A nanobody against the helix and strand face of a phosphatase domain

The surface covered by this nanobody consists of a helix and the strand beside it, where tyrosines and isoleucines form a nonpolar patch bordered by charged side chains. It belongs to a tyrosine-specific protein phosphatase domain-containing protein from a marine sediment metagenome.

Target sequence: MPRKSEPFTWIIKGKLAASWWPDIPILETYKKEGISVIINCSEFNNRKDVQDIFKYYHINVADYGLPTDKQIGYFLTICEKHGLNDEAIVVHCVAGCGRTGQFVVAWGAKNGYILKIWTP

Starting nanobody: QVQLQESGGGLVQAGGSLRLSCAGSGRTDDIIEMAWFRQAPGKEREFVSSIFWLDDVAVYRDSVKGRFTIARDNAANAVYLQMNSLKPEDTAVYYCAARDYIYLRYYWGQGTQVTVSS

In silico complex, binder last:
Amino acid sequence: MPRKSEPFTWIIKGKLAASWWPDIPILETYKKEGISVIINCSEFNNRKDVQDIFKYYHINVADYGLPTDKQIGYFLTICEKHGLNDEAIVVHCVAGCGRTGQFVVAWGAKNGYILKIWTP
Amino acid sequence: QVQLQESGGGLVQAGGSLRLSCAGSGRTDDIIEMAWFRQAPGKEREFVSSIFWLDDVAVYRDSVKGRFTIARDNAANAVYLQMNSLKPEDTAVYYCAARDYIYLRYYWGQGTQVTVSS
């Protein structure tokens, strides 16, 4: 289990961020940073808390699980479509590290950002 | 292989409405997104709208937001594009597209002509 870090972090500024499960302060950070799209990769569904302000996707990956090829496909396609509209995306689970990291690595591999930006 | 069949195109006066339909057949279990693109003569094909099988979340190009609505037909691996308040600049061949998660590439329909007269 990675150690606790920042509750919100740009992976690629203006395009893709990673985050803890958003409470009200974190949601205000999303607004301030220009996030318009949320991808929740946890087993818990917070759509009703956020859908009035944000476009919302729920890719339910079980705690301690790995995303399937189909789930990675959804994530990459969602990122592509919202990127076409210049819309910034945050991906989050509960703790912001494990499952979120798998999607970030997949995004980097597809877009040529392999290991240079994400794997500190 | 996925086969896509569009229907519902035609001629309509400006301000009018059309509803396009797209039905998928063949190997459809792996589809994650269905979309509409359009191409006017002499122009590049452009994205219009898509809907994701995951949550039925729709995405629209800005110029059609509020006028067009994409919706899923749960019974048939099919989508509709309801086009309201049509303008002459909406005149184009409209293409249905489907993307699977295996190749992340679109399968394309043959297209249906939409013509909006002023």

Residues are numbered sequentially along each chain, without an antibody scheme. At the outset, the binder's CDR1 and CDR3 loops meet the helix, while CDR2 spans helix and strand. Each round makes its swaps in the incumbent, the best design so far. All structures and changes in binding come from computation, and none from measurement.

Round 1. Ile32→His and Glu33→Asp alter CDR1, where the isoleucine rests against target Lys70, Gly73 and Tyr74, and the glutamate touches target Thr77 and forms a salt bridge with Lys81. When they are introduced, the predicted complex is far weaker, and the starting design stays. No reliable pose emerges. Histidine may be too polar for its site, or aspartate too short to reach the lysine.

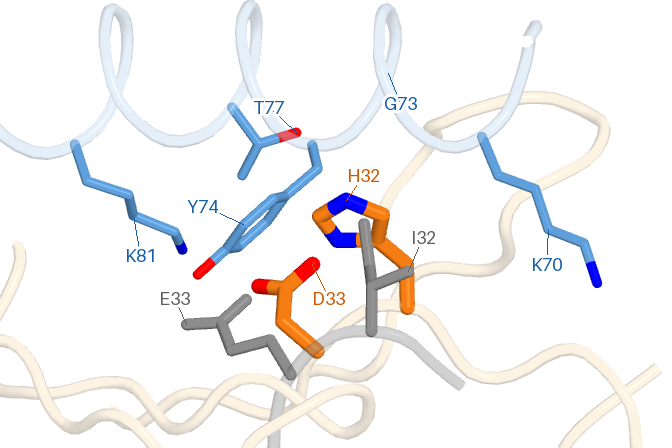
Ile32→His and Glu33→Asp beside target Lys70, Tyr74, Thr77 and Lys81, with old side chains gray, new ones orange and target residues blue. Here and below, any dashes link polar atoms that lie close in one sampled model; the description keeps to bonds found in a majority of the models.

Round 2. Asp55→Met and Val57→Glu fall in CDR2. The aspartate pairs with target Arg47 and hydrogen-bonds to the backbone of His58, while the valine lies against target Lys55 and Tyr57. Engineered into the incumbent, the swaps tighten predicted binding, and both are carried forward. Methionine settles among target Tyr57, Ile59, Tyr74 and Ile78, and glutamate keeps the Tyr57 contact while forming a salt bridge with Lys55. Binder Asp62 also engages target Asn85. Either the added nonpolar burial or the new charge pair could account for the gain.

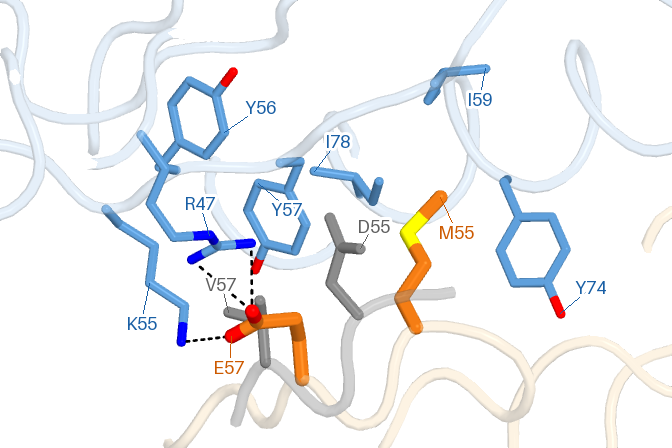
Asp55→Met and Val57→Glu with target Arg47, Lys55, Tyr57, Ile59, Tyr74 and Ile78.

Round 3. Arg99→Ser and Leu104→Phe change CDR3. The arginine hydrogen-bonds to target Thr77 and pairs with Glu80, close to the like charge of Lys81; the leucine covers target Gly73, Leu76 and Lys110. Relative to the incumbent, the variant is predicted to be a far poorer binder and is dropped. Its placement is uncertain, but a lost salt bridge or crowding by the ring is a plausible cause.

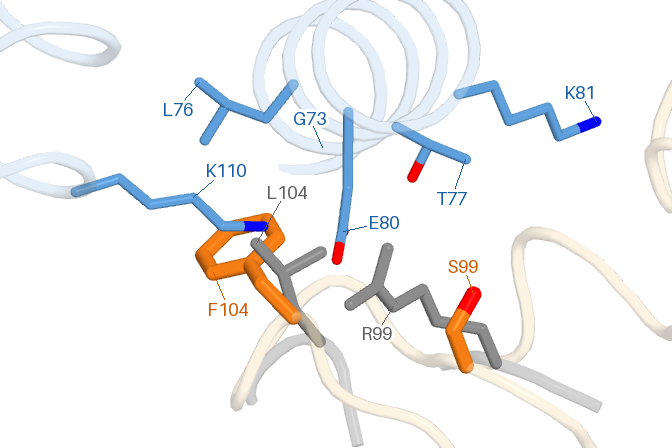
Arg99→Ser and Leu104→Phe with target Gly73, Leu76, Thr77, Glu80 and Lys110.

Round 4. Ile32→Met replaces the side chain against target Lys70, Gly73 and Tyr74, and Arg99→Gly the one bonded to target Thr77 and Glu80. With these swaps, the modelled complex is much weaker, and the incumbent stands. There is no dependable pose to inspect. Glycine, like serine, cannot pair with the target's glutamate, although methionine may share the blame.

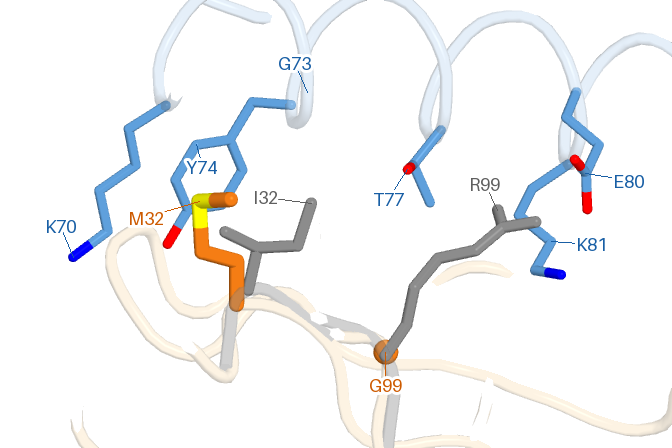
Ile32→Met and Arg99→Gly laid onto the earlier pose, near target Lys70, Tyr74, Thr77 and Glu80.

Round 5. Tyr103→Phe alters a CDR3 residue with no lasting target contact, and Leu104→Ala its neighbor over target Gly73, Leu76 and Lys110. Built into the incumbent, the pair greatly loosens predicted binding and is discarded. The binder finds no clear position. Since both a larger and a smaller replacement have accompanied losses, leucine's size may suit this part of the helix.

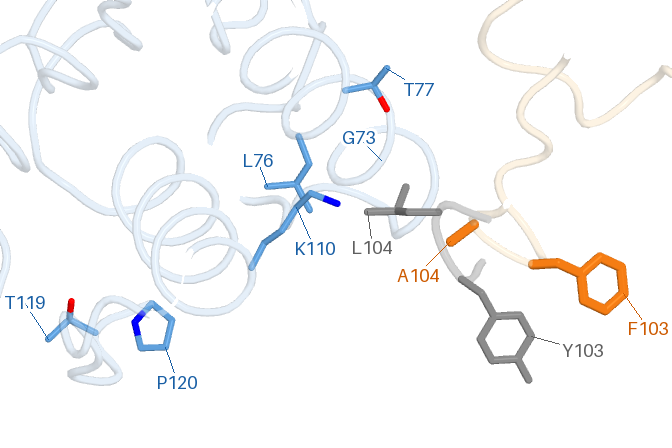
Tyr103→Phe and Leu104→Ala with target Gly73, Leu76, Thr77 and Lys110.

Round 6. Ile31→Ala changes a CDR1 residue that only grazes target Tyr74, and Tyr106→His a CDR3 residue hydrogen-bonded to target Lys81. Compared with the incumbent, this is expected to be a much poorer binder, and it is set aside. Its contacts cannot be assigned, but the shorter histidine may fail to reproduce the bond to the lysine.

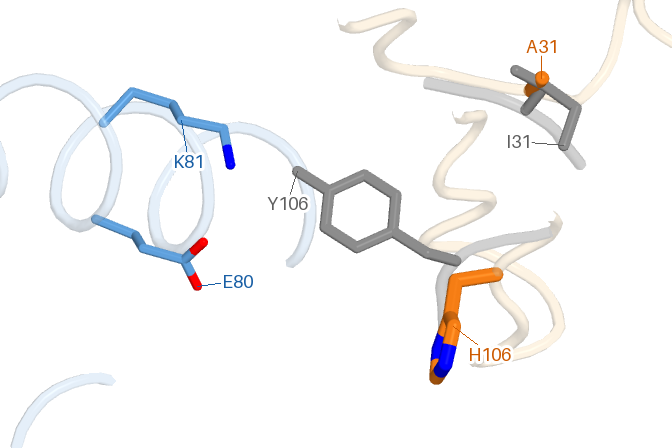
Ile31→Ala and Tyr106→His laid onto the earlier pose, with target Glu80 and Lys81.

Round 7. Tyr103→Phe returns alongside Tyr106→Val. The first tyrosine has no regular partner on the target, and the second bonds to target Lys81. When both are replaced, the computed complex is far weaker, so the incumbent remains. No trustworthy pose results. Valine offers neither a ring nor a hydroxyl, which could explain the loss, though Tyr103→Phe has not been shown to be harmless.

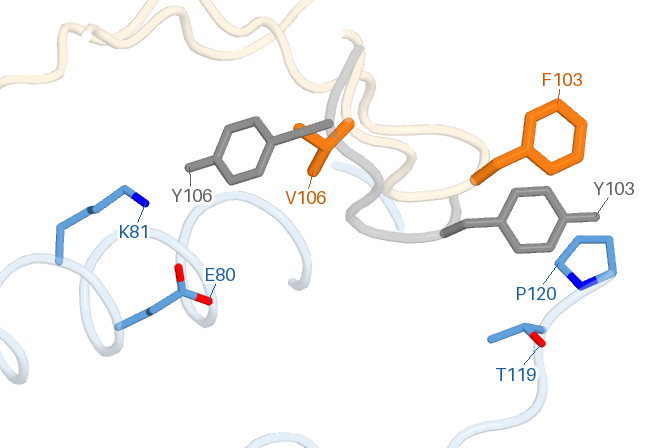
Tyr103→Phe and Tyr106→Val laid onto the earlier pose, with target Glu80, Lys81, Thr119 and Pro120.

Round 8. Trp53→Leu and Ala58→Ile lie in CDR2, where the tryptophan brushes target Tyr74 and the alanine makes a backbone hydrogen bond to target Lys55. Engineered into the incumbent, they tighten modelled binding and are both kept. The new residues make the same contacts as the old. Elsewhere, binder Asp29 gains a backbone hydrogen bond to target Lys70, while binder Met55 leaves target Ile59, Tyr74 and Ile78. These mixed changes do not explain the improvement.

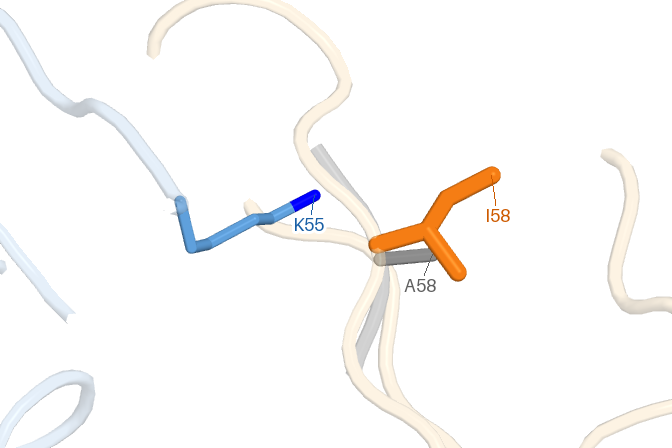
Ala58→Ile beside target Lys55.

Round 9. Val59→Ile changes a CDR2 residue against target Lys81 and His82, and Tyr106→Trp changes that lysine's hydrogen-bond partner. Relative to the incumbent, the swaps make a far poorer predicted binder and are not retained. The pose is unresolved. Enlarging two side chains around the same lysine may overcrowd it, and tryptophan also lacks tyrosine's hydroxyl.

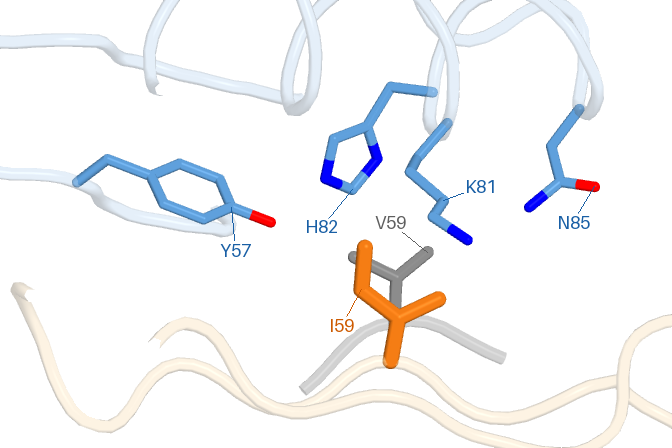
Val59→Ile with target Tyr57, Lys81, His82 and Asn85.

Round 10. Asp29→Trp alters the CDR1 residue with a backbone bond to target Lys70, and Leu53→Ile a residue in slight contact with target Tyr74. Once they are introduced, the predicted complex is much weaker, leaving the incumbent in place. No convincing pose is found. Neither old side chain does much visible work at the interface, so the bulky ring or the branch near the backbone may be disturbing loop shape.

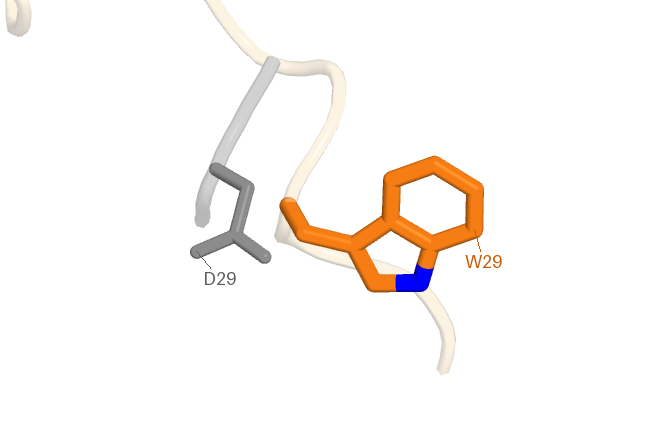
Asp29→Trp, with no target residue near enough to be drawn.

Round 11. Phe52→Ile replaces a CDR2 ring lying among target Tyr57, Tyr74, Thr77, Ile78 and Lys81, and Ile102→Arg a CDR3 residue without a persistent target contact. Placed in the incumbent, the swaps tighten computed binding, and the variant takes over. Ile52 touches only target Tyr57, Tyr74 and Ile78, and Arg102 finds no steady partner. A compact aliphatic group may fit the nonpolar patch better, but an indirect benefit from the arginine cannot be excluded.

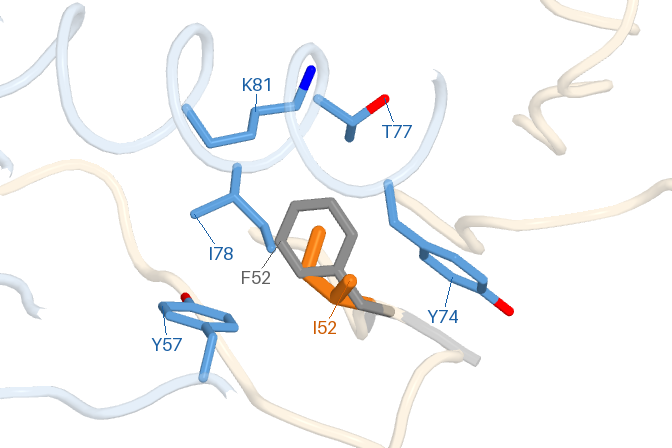
Phe52→Ile among target Tyr57, Tyr74, Thr77, Ile78 and Lys81.

Round 12. Val59→Ala and Tyr106→Phe revisit the valine against target Lys81 and His82 and the tyrosine bonded to Lys81. Beside the incumbent, the variant is predicted to be a far poorer binder and is rejected. Alanine scarcely reaches the lysine, and phenylalanine makes no stable contact. Binder Phe47 also parts from target Lys81 and Leu84. A new hydrogen bond from binder Ser50 to the lysine apparently cannot make up for the missing hydroxyl and packing.

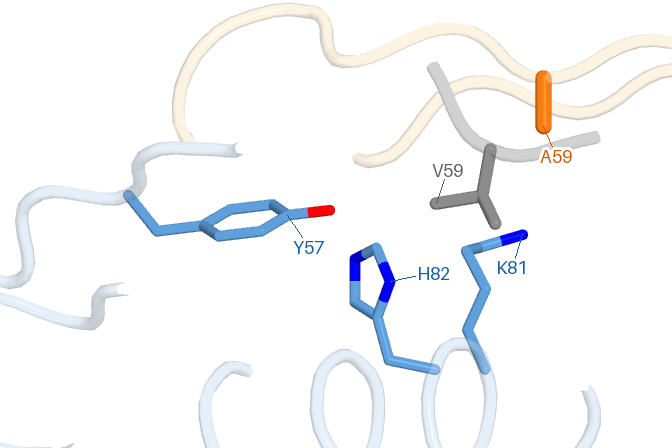
Val59→Ala with target Tyr57, Lys81 and His82.

Round 13. Ile58→Trp changes the residue whose backbone bonds to target Lys55, and Arg99→Asn the partner of target Thr77 and Glu80. When they are introduced, the modelled complex is weaker, and the incumbent holds. The hydrogen bonds to Lys55 and Thr77 survive, but the salt bridge goes, and binder Leu104 lifts away from target Gly73 and Leu76. A looser grip by CDR3 is the likely reason.

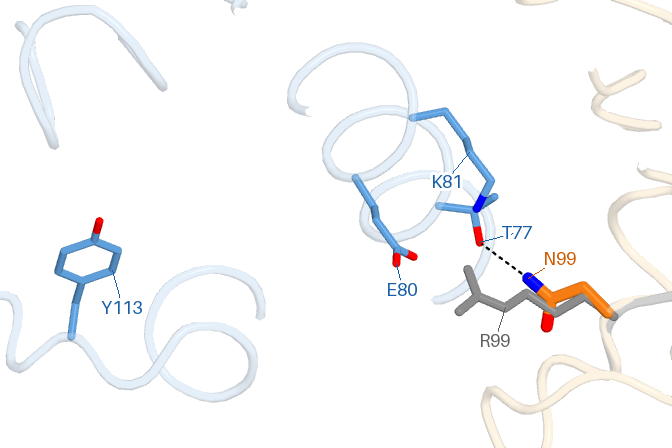
Arg99→Asn with target Thr77, Glu80, Lys81 and Tyr113.

Round 14. Ile52→Pro and Leu54→Gln replace two CDR2 residues that both touch target Tyr57 and Tyr74, the first also reaching Ile78. Engineered into the incumbent, they sharply loosen predicted binding and are abandoned. The binder cannot be placed with confidence. Proline may distort the loop, and glutamine brings a polar amide to a largely nonpolar surface.

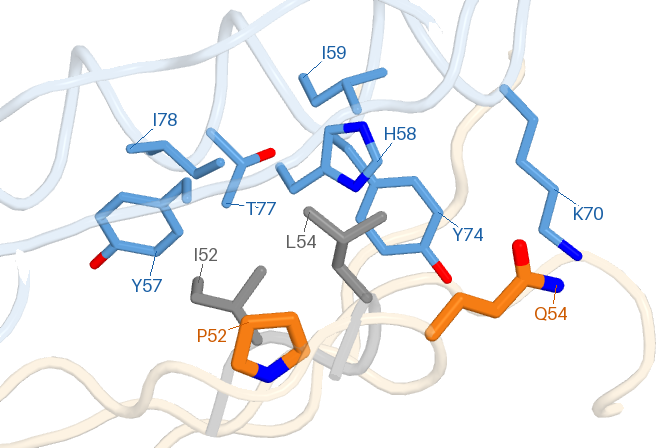
Ile52→Pro and Leu54→Gln with target Tyr57, Ile59, Tyr74 and Ile78.

Round 15. Ile32→Leu alters the contact with target Lys70, Gly73 and Tyr74, and Leu54→Met the contact with target Tyr57 and Tyr74. Relative to the incumbent, the result is a poorer predicted binder and is passed over. Leu32 trades target Lys70 for Thr77, while Met54 adds target Ile59 and a backbone bond to Tyr74. However, binder Ile52 loses target Tyr57, and binder Leu53 loses its own backbone bond to Tyr74. Shape seems to matter here even when hydrophobic character is conserved.

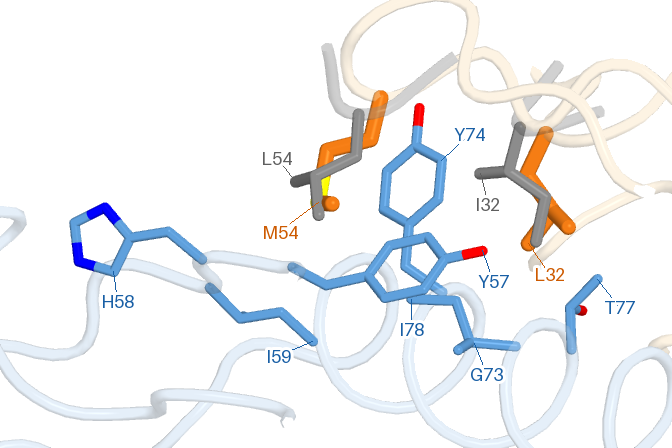
Ile32→Leu and Leu54→Met with target Tyr57, Ile59, Gly73, Tyr74 and Thr77.

Round 16. Asp29→Asn and Leu53→Phe change residues that make backbone hydrogen bonds to target Lys70 and Tyr74, respectively. With both in place, the computed complex is weaker, and neither is kept. Each bond gives way to a glancing contact, and binder Arg61 leaves target Leu84. The old side chains may help to position their backbones.

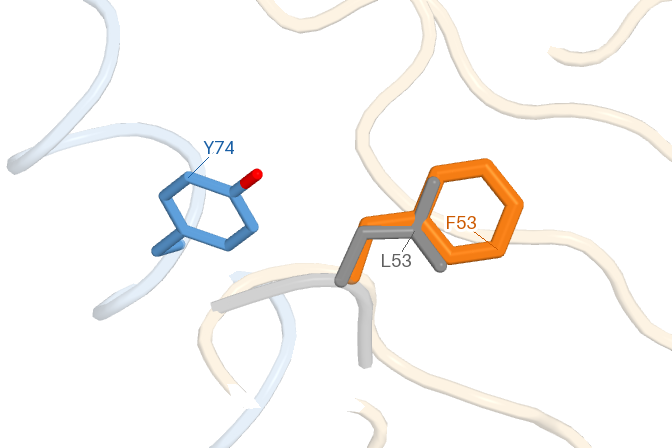
Leu53→Phe beside target Tyr74.

Round 17. Asp29→Phe again alters the backbone partner of target Lys70, while Glu57→Arg changes a residue resting on target Tyr57. Built into the incumbent, the swaps are expected to loosen binding greatly and are dropped. No firm pose is obtained. Arginine may be repelled by nearby target Lys55, and replacing binder Asp29 may unsettle CDR1.

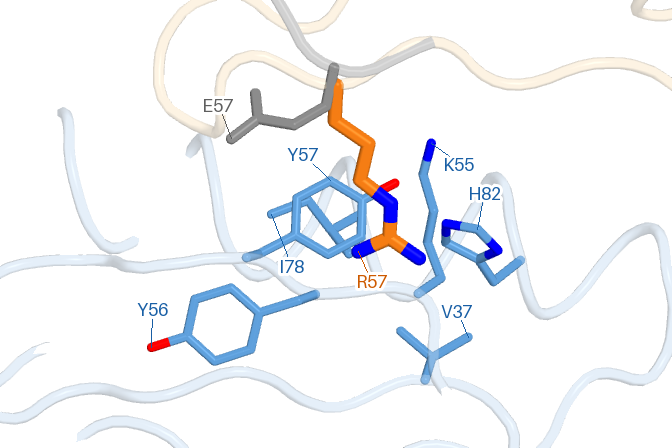
Glu57→Arg laid onto the earlier pose, with target Lys55, Tyr56, Tyr57 and His82.

Round 18. Ile52→Phe returns a ring to the position against target Tyr57, Tyr74 and Ile78, and Arg99→Gln replaces the partner of target Thr77 and Glu80. Relative to the incumbent, the variant is predicted to be a poorer binder and is not adopted. The ring gains target Thr77 and Lys81 but loses Tyr74. Glutamine keeps the Thr77 hydrogen bond without the salt bridge, and binder Leu104 leaves target Gly73. This echoes round 13 and suggests that the charge matters, though the ring may contribute.

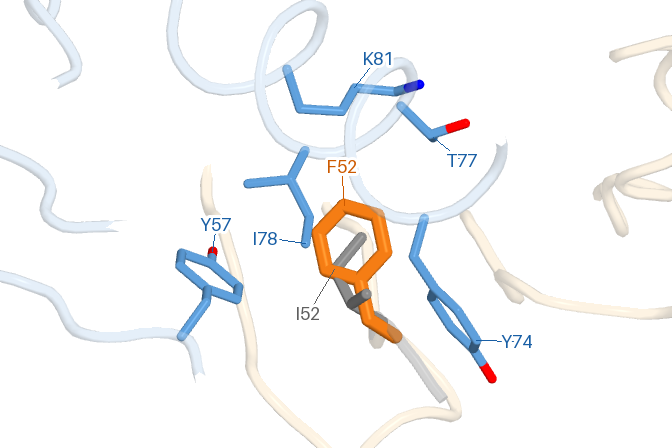
Ile52→Phe among target Tyr57, Tyr74, Thr77, Ile78 and Lys81.

The best design is that of round 11, predicted to bind far better than the start. It carries Phe52→Ile, Trp53→Leu, Asp55→Met, Val57→Glu, Ala58→Ile and Ile102→Arg.

Final nanobody: QVQLQESGGGLVQAGGSLRLSCAGSGRTDDIIEMAWFRQAPGKEREFVSSIILLMDEIVYRDSVKGRFTIARDNAANAVYLQMNSLKPEDTAVYYCAARDYRYLRYYWGQGTQVTVSS

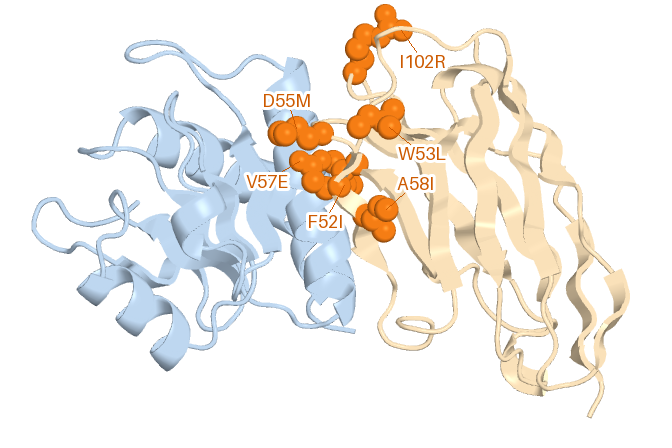
The final complex, with the target pale blue, the binder pale orange and side chains that differ from the start as orange spheres.

Because the swaps come in pairs, preferences at single positions remain inferences. Over the patch formed by target Tyr57, Tyr74 and Ile78, the predictions favor branched aliphatic side chains: binder Ile32, Ile52 and Leu54, with Leu104 nearby on target Gly73 and Leu76. Backbone hydrogen bonds from binder Asp29, Leu53, Ile58, Tyr60 and Asp62 appear to secure the edges. Binder Met55 and Glu57 arrive with a gain, but the methionine's packing and the glutamate's salt bridge are absent from the final model, so their roles are less certain.

Along the polar part of the helix, the predictions favor binder Arg99 opposite target Glu80, and an enclosure for target Lys81 made of the binder's Glu33 carboxylate, Tyr106 hydroxyl and nonpolar Phe47 and Val59. They disfavor neutral residues at binder position 99, replacement of Asp29 or Tyr106, resizing at 59 or 104, proline or polar groups at the aliphatic positions over the patch, and a positive charge at 57.